# Side-chain choices for a nanobody against acylphosphatase

How can a binder cover a surface where oily side chains lie among charged ones? Burying a nonpolar group is generally favorable, but taking water away from a charge is costly unless a new partner replaces it. This site on an acylphosphatase from Planctomycetia poses that problem, mixing methionine, valine and leucine with aspartate and arginine across strands, helix and loops.

Target sequence: MAASSDGRGPRVDDRSRRVVVTYRGHVQGVGFRATAVHCARGLAVDGFVQNLPNGDVRMDVQGPRGDVDELMRRIGMEMSGRIDDTLVDPRDAMPPRNGFRIRY

Starting nanobody sequence: QVQLVESGGGLVQPGGSLRLSCAASGFESAGIPPAAMGWFRQAPGQGLEAVAAINVLVGRTYYADSVKGRFTISRDNSKNTLYLQMNSLRAEDTAVYYCAASRFVSRRNLFAMDYWGQGTLVTVSS

Co-folded model of the target and the binder:
């Protein structure tokens, strides 16, 4: 059950998932980014969540596939009344960022 | 690119059961799931009908009235495989069944799909 792979390569790279998620709706000015950071507690994810000039919220997040998927689930449940549309855009992995933070 | 491949169709007697599978491959190189998936069907000479869908991000499911209580949509997140369990089948369920997916899920348009499979035929006949 250990997170490490079978001893040959970087452990995170075998199971890492990175996505850029765009949330549209009444998502700015309602605590969305703070909620996203709260939802990330206990998950091994890195990246950021930011407001876009067009009124959307963008999240760029990377981590174990289970943790990234759980983060999206938590945000979707907590903000269900505010989110009209969600677009999930897969991206190539990158070096881990320092935690999961609000980007202004 | 994304490829959806349905399987599990065939000939079955009324009252019988079938389970359709949809394997998603090439959707994302890192196994990133779509945001929405669903099953649609087209009977001979008829238009395309939405049968069932799932908001993959939160796990919420939706069913056409004609199949509620008889059909169950489910998904295996680890294999990126969508299922449709079809029980109590009727002659009017005869159709080609298509799997569909989208990286986009909308509260206002739950059945807007970007990717489509080739279809699998289900025939319900005595």

Every structure and binding effect described here is a computational prediction, not a measurement. Residues are numbered sequentially along each chain, without an antibody numbering scheme. Each trial makes one substitution in the current lead, the best design so far, which is replaced only when a variant comes out ahead.

## Trial 1: Arg107 to Leu

Problem: What happens when the binder's Arg107, in CDR3, becomes an uncharged leucine?

Solution: The predicted effect is negative, so arginine stays. It pairs backbone to backbone with the target's Asp84 and also forms a salt bridge with it. The variant cannot be placed reliably, but losing that charge pairing is a likely cause.

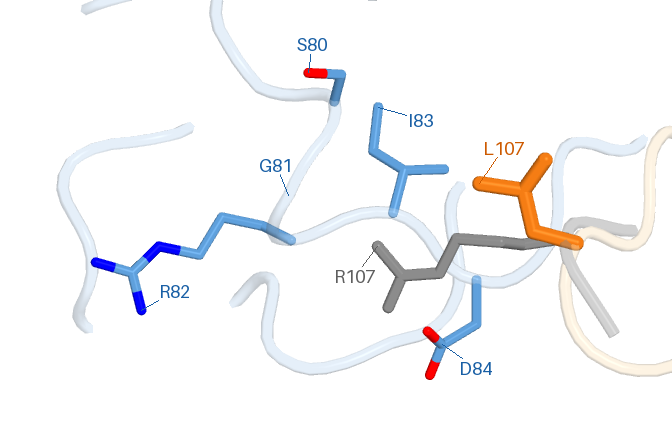
Arg107 to Leu, with the old side chain in gray, the new one in orange and target residues, including Ile83 and Asp84, in blue. Throughout, dashed lines are the polar contacts of just the one model drawn; the description keeps to bonds found in a majority of the models.

## Trial 2: Val58 to Ala

Problem: How does the binder fare when Val58, in CDR2, is shortened to alanine?

Solution: The modelled interaction gets weaker, and valine is kept. It rests against Gly76 and Met77 on a target helix. No dependable structure emerges for the variant; alanine's lone methyl group probably covers too little of that patch.

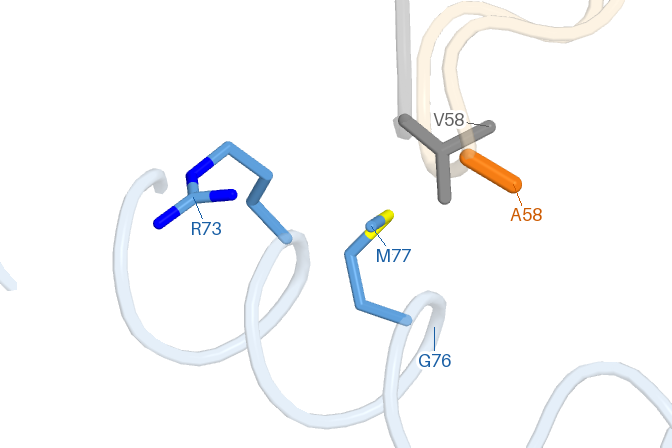
Val58 to Ala beside the target's Arg73, Gly76 and Met77.

## Trial 3: Leu57 to Asn

Problem: What follows from replacing the binder's Leu57, in CDR2, with similarly sized but polar asparagine?

Solution: This variant is inferior by the score and is dropped. Leucine lies against the target's Thr86 and Val88. Asparagine's position is uncertain, but an amide may pay for shedding water here without finding good hydrogen bonds in return.

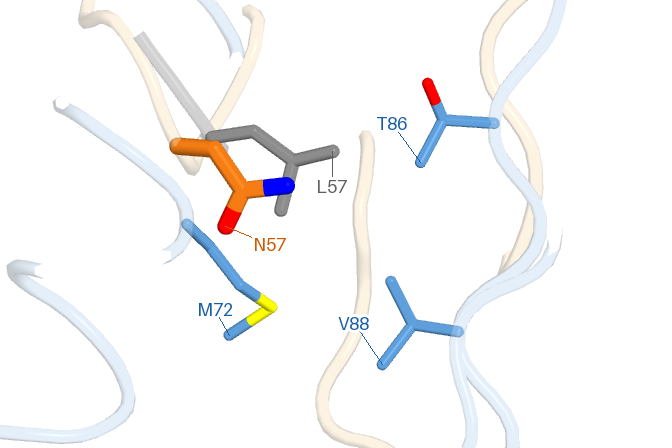
Leu57 to Asn, overlaid on the earlier design's pose, with the target's Met72, Thr86 and Val88.

## Trial 4: Ile32 to Met

Problem: Does it matter if the binder's branched Ile32, in CDR1, becomes flexible methionine?

Solution: The prediction is about level, so isoleucine remains. It touches the target's Val19 and Pro90, whereas methionine keeps only Pro90. The Val19 contact therefore seems to contribute little.

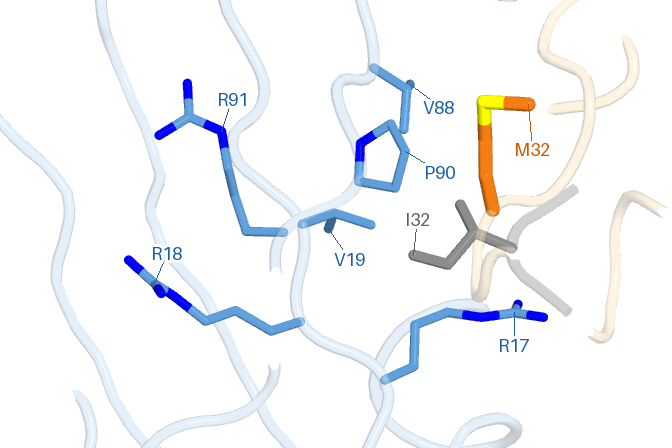
Ile32 to Met near the target's Arg17, Val19 and Pro90.

## Trial 5: Pro33 to Tyr

Problem: What is the effect of tyrosine in place of the binder's Pro33, in CDR1?

Solution: The substitution is predicted to stabilize the complex greatly, and Tyr33 joins the current lead. Proline reaches only the target's Arg17. Tyrosine keeps that contact, extends to Met72, Val88 and Pro90, and hydrogen-bonds to Asp69.

Elsewhere, the binder's Gly31 loses its backbone hydrogen bond to the target's Arg17, and the binder's Ile32 draws back from Pro90. An aromatic ring spanning the target's helix and strands apparently outweighs both losses.

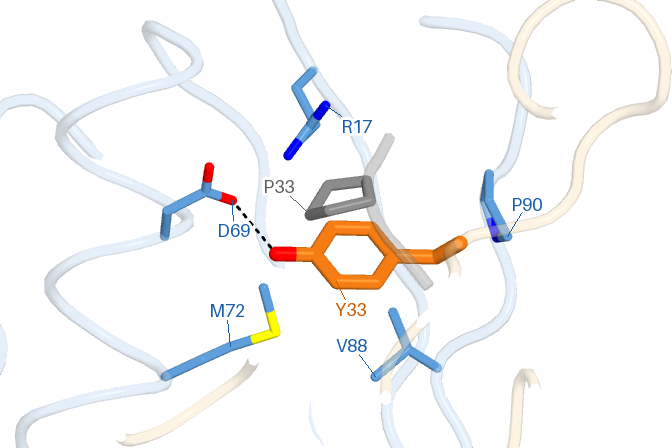
Pro33 to Tyr among the target's Arg17, Asp69, Met72, Val88 and Pro90.

## Trial 6: Phe104 to Tyr

Problem: What does adding a hydroxyl do when the binder's Phe104, in CDR3, becomes tyrosine?

Solution: The predicted effect is roughly neutral, and phenylalanine stays. Both rings contact the target's Asp85 and Leu87, and tyrosine adds a hydrogen bond to Asp85. That bond may merely replace one made with water.

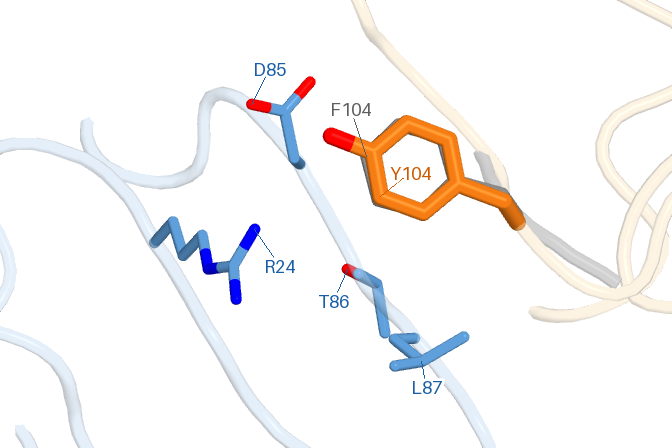
Phe104 to Tyr with the target's Arg24, Asp85 and Leu87.

## Trial 7: Arg103 to Trp

Problem: How does tryptophan compare with the binder's Arg103, in CDR3?

Solution: It comes out far behind in the prediction, so arginine is retained. In the current lead, arginine leans on the target's Leu87, and tryptophan does the same. These contacts do not explain the large drop.

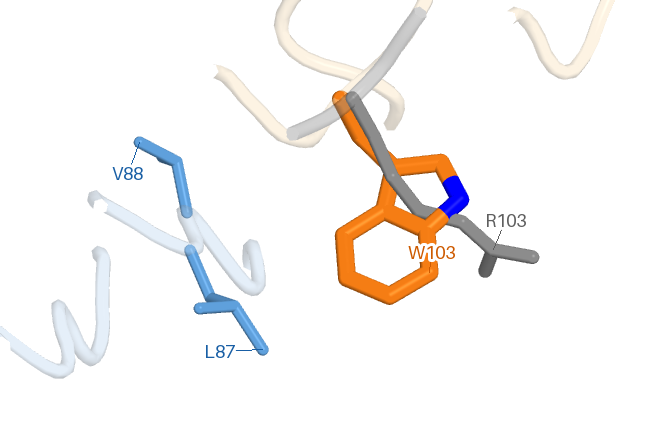
Arg103 to Trp beside the target's Leu87 and Val88.

## Trial 8: Leu57 to Ile

Problem: What happens when the binder's Leu57, in CDR2, becomes its isomer isoleucine?

Solution: The modelled interaction gets stronger, and Ile57 is carried forward. In the current lead, leucine contacts the target's Met72, Thr86 and Val88. Isoleucine keeps only Met72 and Thr86, while the binder's Tyr33 loses its hydrogen bond to the target's Asp69. The contacts alone do not account for the gain, though branching nearer the backbone may suit the loop's shape.

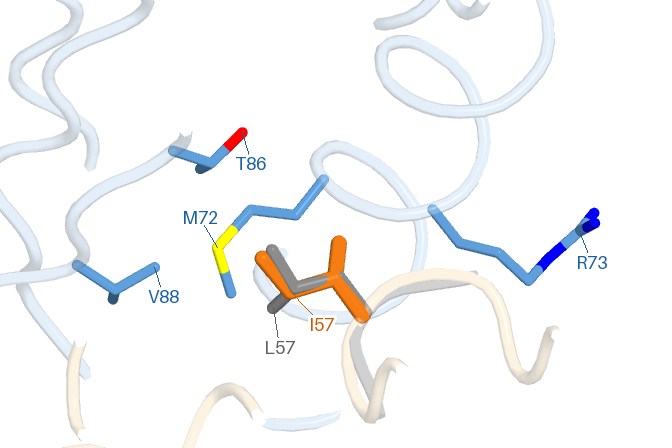
Leu57 to Ile with the target's Met72, Arg73, Thr86 and Val88.

## Trial 9: Gly31 to Phe

Problem: The binder's Gly31, in CDR1, has no side chain. What does phenylalanine do there?

Solution: The variant is superior by the score and becomes the current lead. Glycine only grazes the target's Asp89 and Pro90, whereas phenylalanine lies across Pro90, Arg91 and Asp92. The ring probably helps by covering additional surface where the target's strand runs into a loop. Even charged residues offer carbon atoms for such packing.

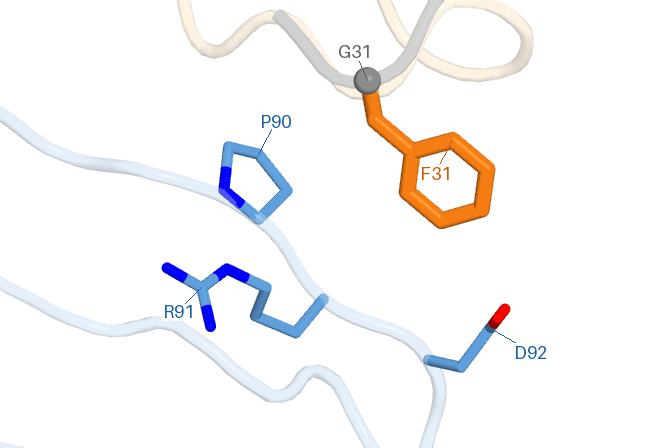
Gly31 to Phe beside the target's Pro90, Arg91 and Asp92.

## Trial 10: Ser106 to Asn

Problem: What results from exchanging the binder's Ser106, in CDR3, for another polar residue, asparagine?

Solution: The exchange is predicted to destabilize the complex, so serine stays. Either residue hydrogen-bonds to the target's Asp85, leaving the difference unexplained by contacts. Perhaps the smaller serine makes that bond with less strain.

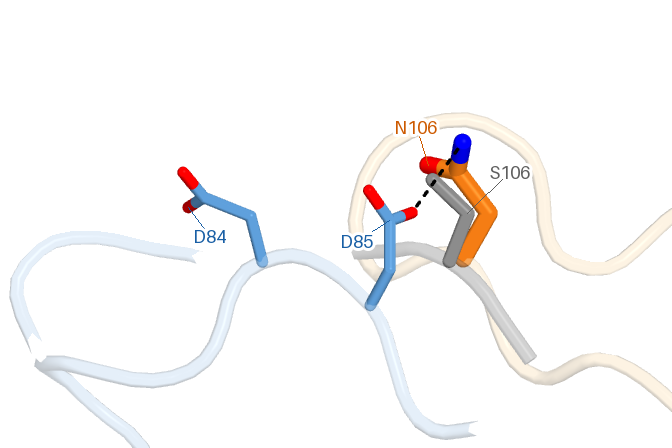
Ser106 to Asn with the target's Asp84 and Asp85.

## Trial 11: Ile32 to Phe

Problem: How does the binder respond when Ile32, in CDR1, becomes aromatic phenylalanine?

Solution: The designs are about even by the score, and isoleucine remains. It now just brushes the target's Pro90, while phenylalanine makes a backbone hydrogen bond to the target's Arg65. The binder's Tyr33 gains contacts with the target's Val19 and Arg65 and a hydrogen bond to Asp69. However, the binder's Glu28 loses its salt bridge to Arg65, and its Phe31 leaves the target's Arg91. Gains and losses plausibly cancel.

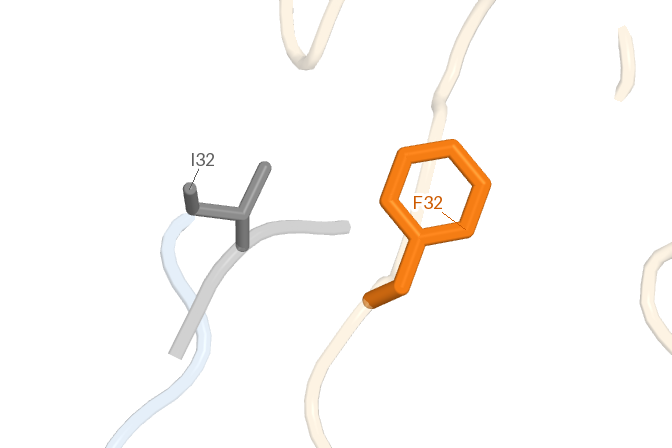
Ile32 to Phe, with the old binder overlaid on the new pose and no target residue near enough to draw.

## Trial 12: Val105 to Arg

Problem: What happens if the binder's Val105, in CDR3, becomes long, positively charged arginine?

Solution: The predicted effect is strongly negative, and valine is kept. It sits against the target's Thr86, and their backbones are hydrogen-bonded. The variant has no trustworthy placement, but arginine may be too bulky for this close approach to the strand.

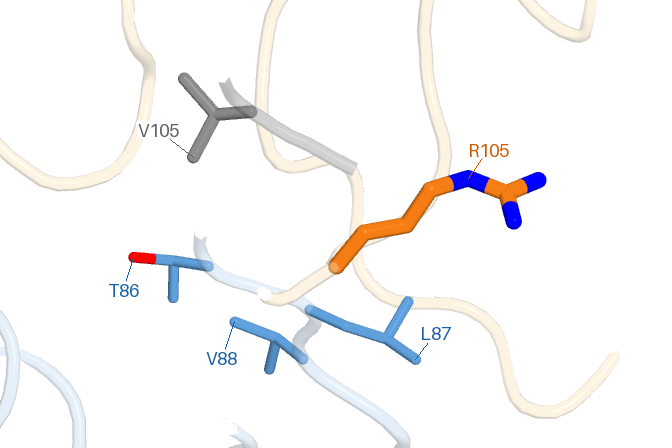
Val105 to Arg, overlaid on the earlier design's pose, with the target's Thr86, Leu87 and Val88.

## Trial 13: Arg60 to Trp

Problem: What comes of replacing the binder's Arg60, in CDR2, with tryptophan?

Solution: The modelled interaction hardly changes, so arginine stays. It skims the target's Met77 and Ser80, and tryptophan settles more fully against both. The added contact may be too peripheral to matter.

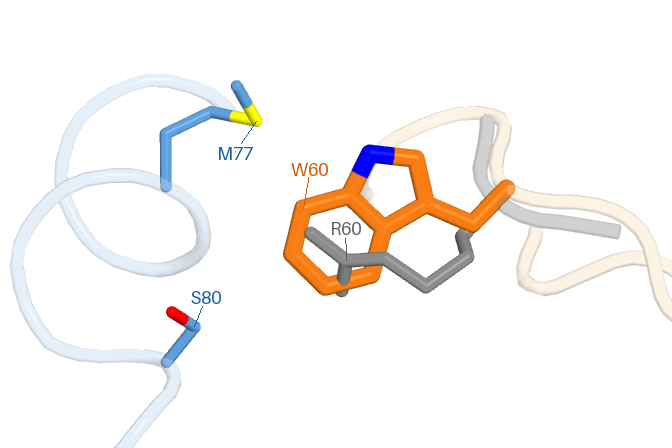
Arg60 to Trp near the target's Met77 and Ser80.

## Trial 14: Tyr33 to Leu

Problem: How does nonpolar leucine compare with the binder's aromatic Tyr33, in CDR1?

Solution: Leucine is far inferior by the score, and tyrosine holds its place. Tyrosine contacts the target's Arg17, Met72, Val88 and Pro90; leucine reaches only Arg17. The binder's Glu28 also loses its salt bridge to the target's Arg65, and its Phe31 parts from Arg91 and Asp92. A backbone hydrogen bond gained between the binder's Arg103 and the target's Val88 does not compensate. Tyrosine thus appears to anchor the surrounding loop.

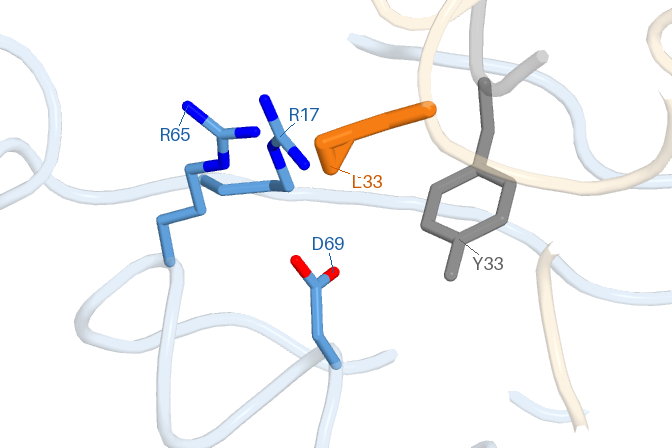
Tyr33 to Leu, with the old binder overlaid on the new pose, near the target's Arg17, Arg65 and Asp69.

## Trial 15: Phe104 to Thr

Problem: What happens when the binder's Phe104, in CDR3, shrinks to threonine?

Solution: Neither design is clearly ahead in the prediction, so phenylalanine remains. Its ring rests on the target's Leu87, while threonine makes only glancing contact with Asp85, Thr86 and Leu87. The ring seems dispensable.

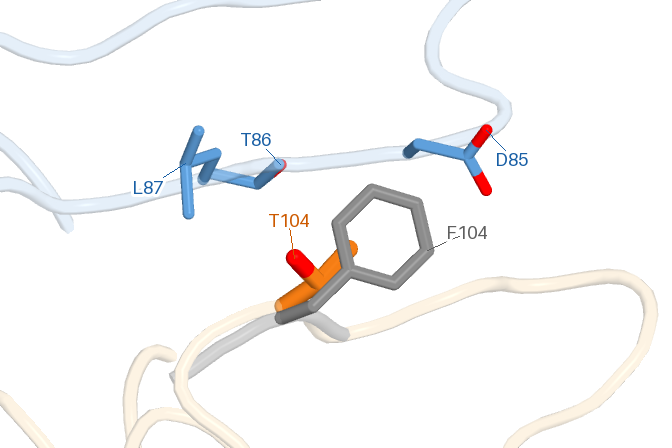
Phe104 to Thr beside the target's Asp85, Thr86 and Leu87.

## Trial 16: Phe104 to Asp

Problem: What if the binder's Phe104 becomes aspartate instead?

Solution: The modelled interaction gets much weaker, and the variant is set aside. Phenylalanine contacts the target's Leu87, but aspartate's contacts cannot be assigned with confidence. Because threonine is tolerated, loss of the ring is an unlikely explanation. Repulsion from the target's nearby Asp85 is more plausible.

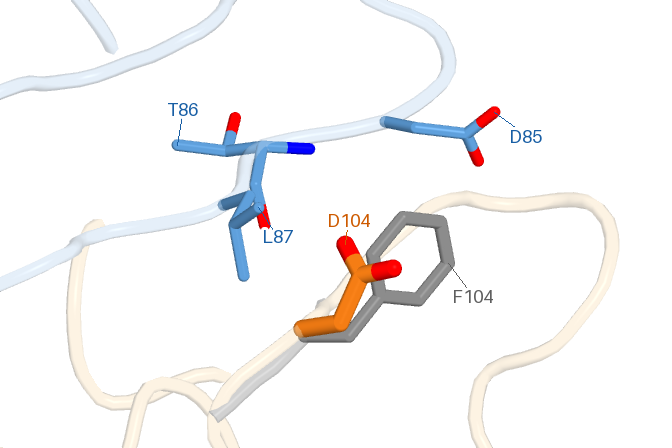
Phe104 to Asp, overlaid on the earlier design's pose, with the target's Asp85, Thr86 and Leu87.

## Trial 17: Val105 to His

Problem: How does histidine fare in place of the binder's Val105, in CDR3?

Solution: It is predicted to destabilize the complex severely, so valine stays. Histidine preserves the backbone hydrogen bond with the target's Thr86 but loses valine's packing there.

Other binder residues shift too. Phe31 loses the target's Arg91 and Asp92, Tyr33 trades the target's Pro90 for Val19, and Glu28 approaches the target's like-charged Asp13, although Arg103 gains a backbone hydrogen bond with the target's Val88. Together with the arginine result, this suggests that larger polar side chains here disturb how the binder sits.

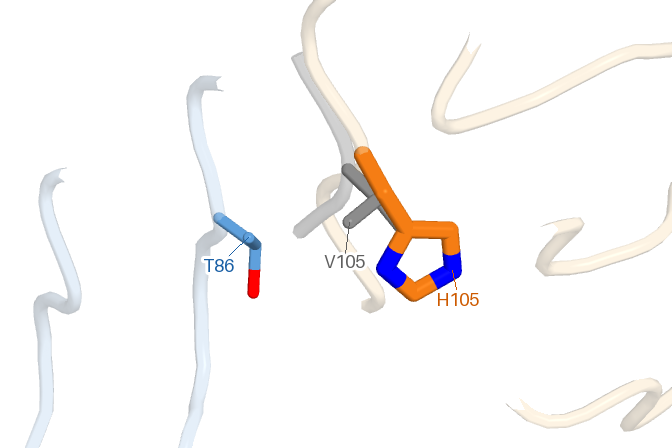
Val105 to His beside the target's Thr86.

## Trial 18: Ile57 to Pro

Problem: What is the effect of turning the binder's Ile57, in CDR2, into proline?

Solution: The variant falls far behind in the prediction, and isoleucine is retained. Isoleucine fits against the target's Met72 and Thr86, whereas proline only brushes Asp69, Met72, Arg73 and Val88. Lost packing is a likely cause, and proline's constrained backbone may also reshape the loop.

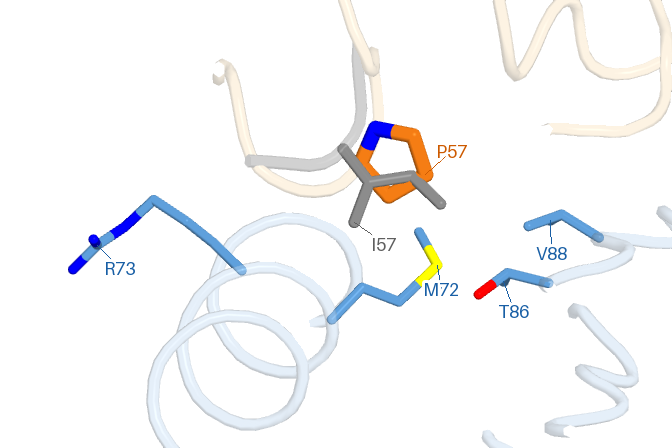
Ile57 to Pro with the target's Met72, Arg73, Thr86 and Val88.

## The final design: Gly31 to Phe, Pro33 to Tyr and Leu57 to Ile

The best design overall is the one from trial 9, which carries Phe31, Tyr33 and Ile57. It comes out far ahead of the start in the prediction, and its interface is modelled with confidence.

Final sequence: QVQLVESGGGLVQPGGSLRLSCAASGFESAFIYPAAMGWFRQAPGQGLEAVAAINVIVGRTYYADSVKGRFTISRDNSKNTLYLQMNSLRAEDTAVYYCAASRFVSRRNLFAMDYWGQGTLVTVSS

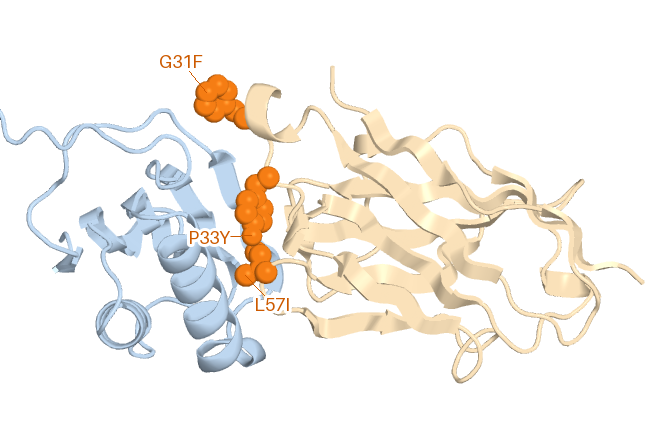
The whole final complex, with the target in pale blue, the binder in pale orange and the side chains that differ from the start as orange spheres.

## What this target wants from a binder

In CDR1, the predictions favor aromatic rings at binder positions 31 and 33. Tyr33 spans the target's Arg17, Met72, Val88 and Pro90, while Phe31 covers Pro90 through Asp92. The binder's Glu28 also pairs with the target's Arg65, though no trial isolates its contribution.

In CDR2, they favor branched nonpolar side chains: Ile57 against the target's Met72 and Thr86, and Val58 against its Gly76 and Met77.

In CDR3, they favor a backbone hydrogen-bonded along the target's strand, with compact Val105 at Thr86, small polar Ser106 at Asp85 and positive Arg107 at Asp84.

Binder positions 32, 60 and 104 tolerate some variety, but new contacts there bring no clear predicted gain. The predictions argue most strongly against leucine at 33, proline at 57, tryptophan at 103, aspartate at 104, and arginine or histidine at 105. They also disfavor asparagine at 57 or 106, alanine at 58 and leucine at 107.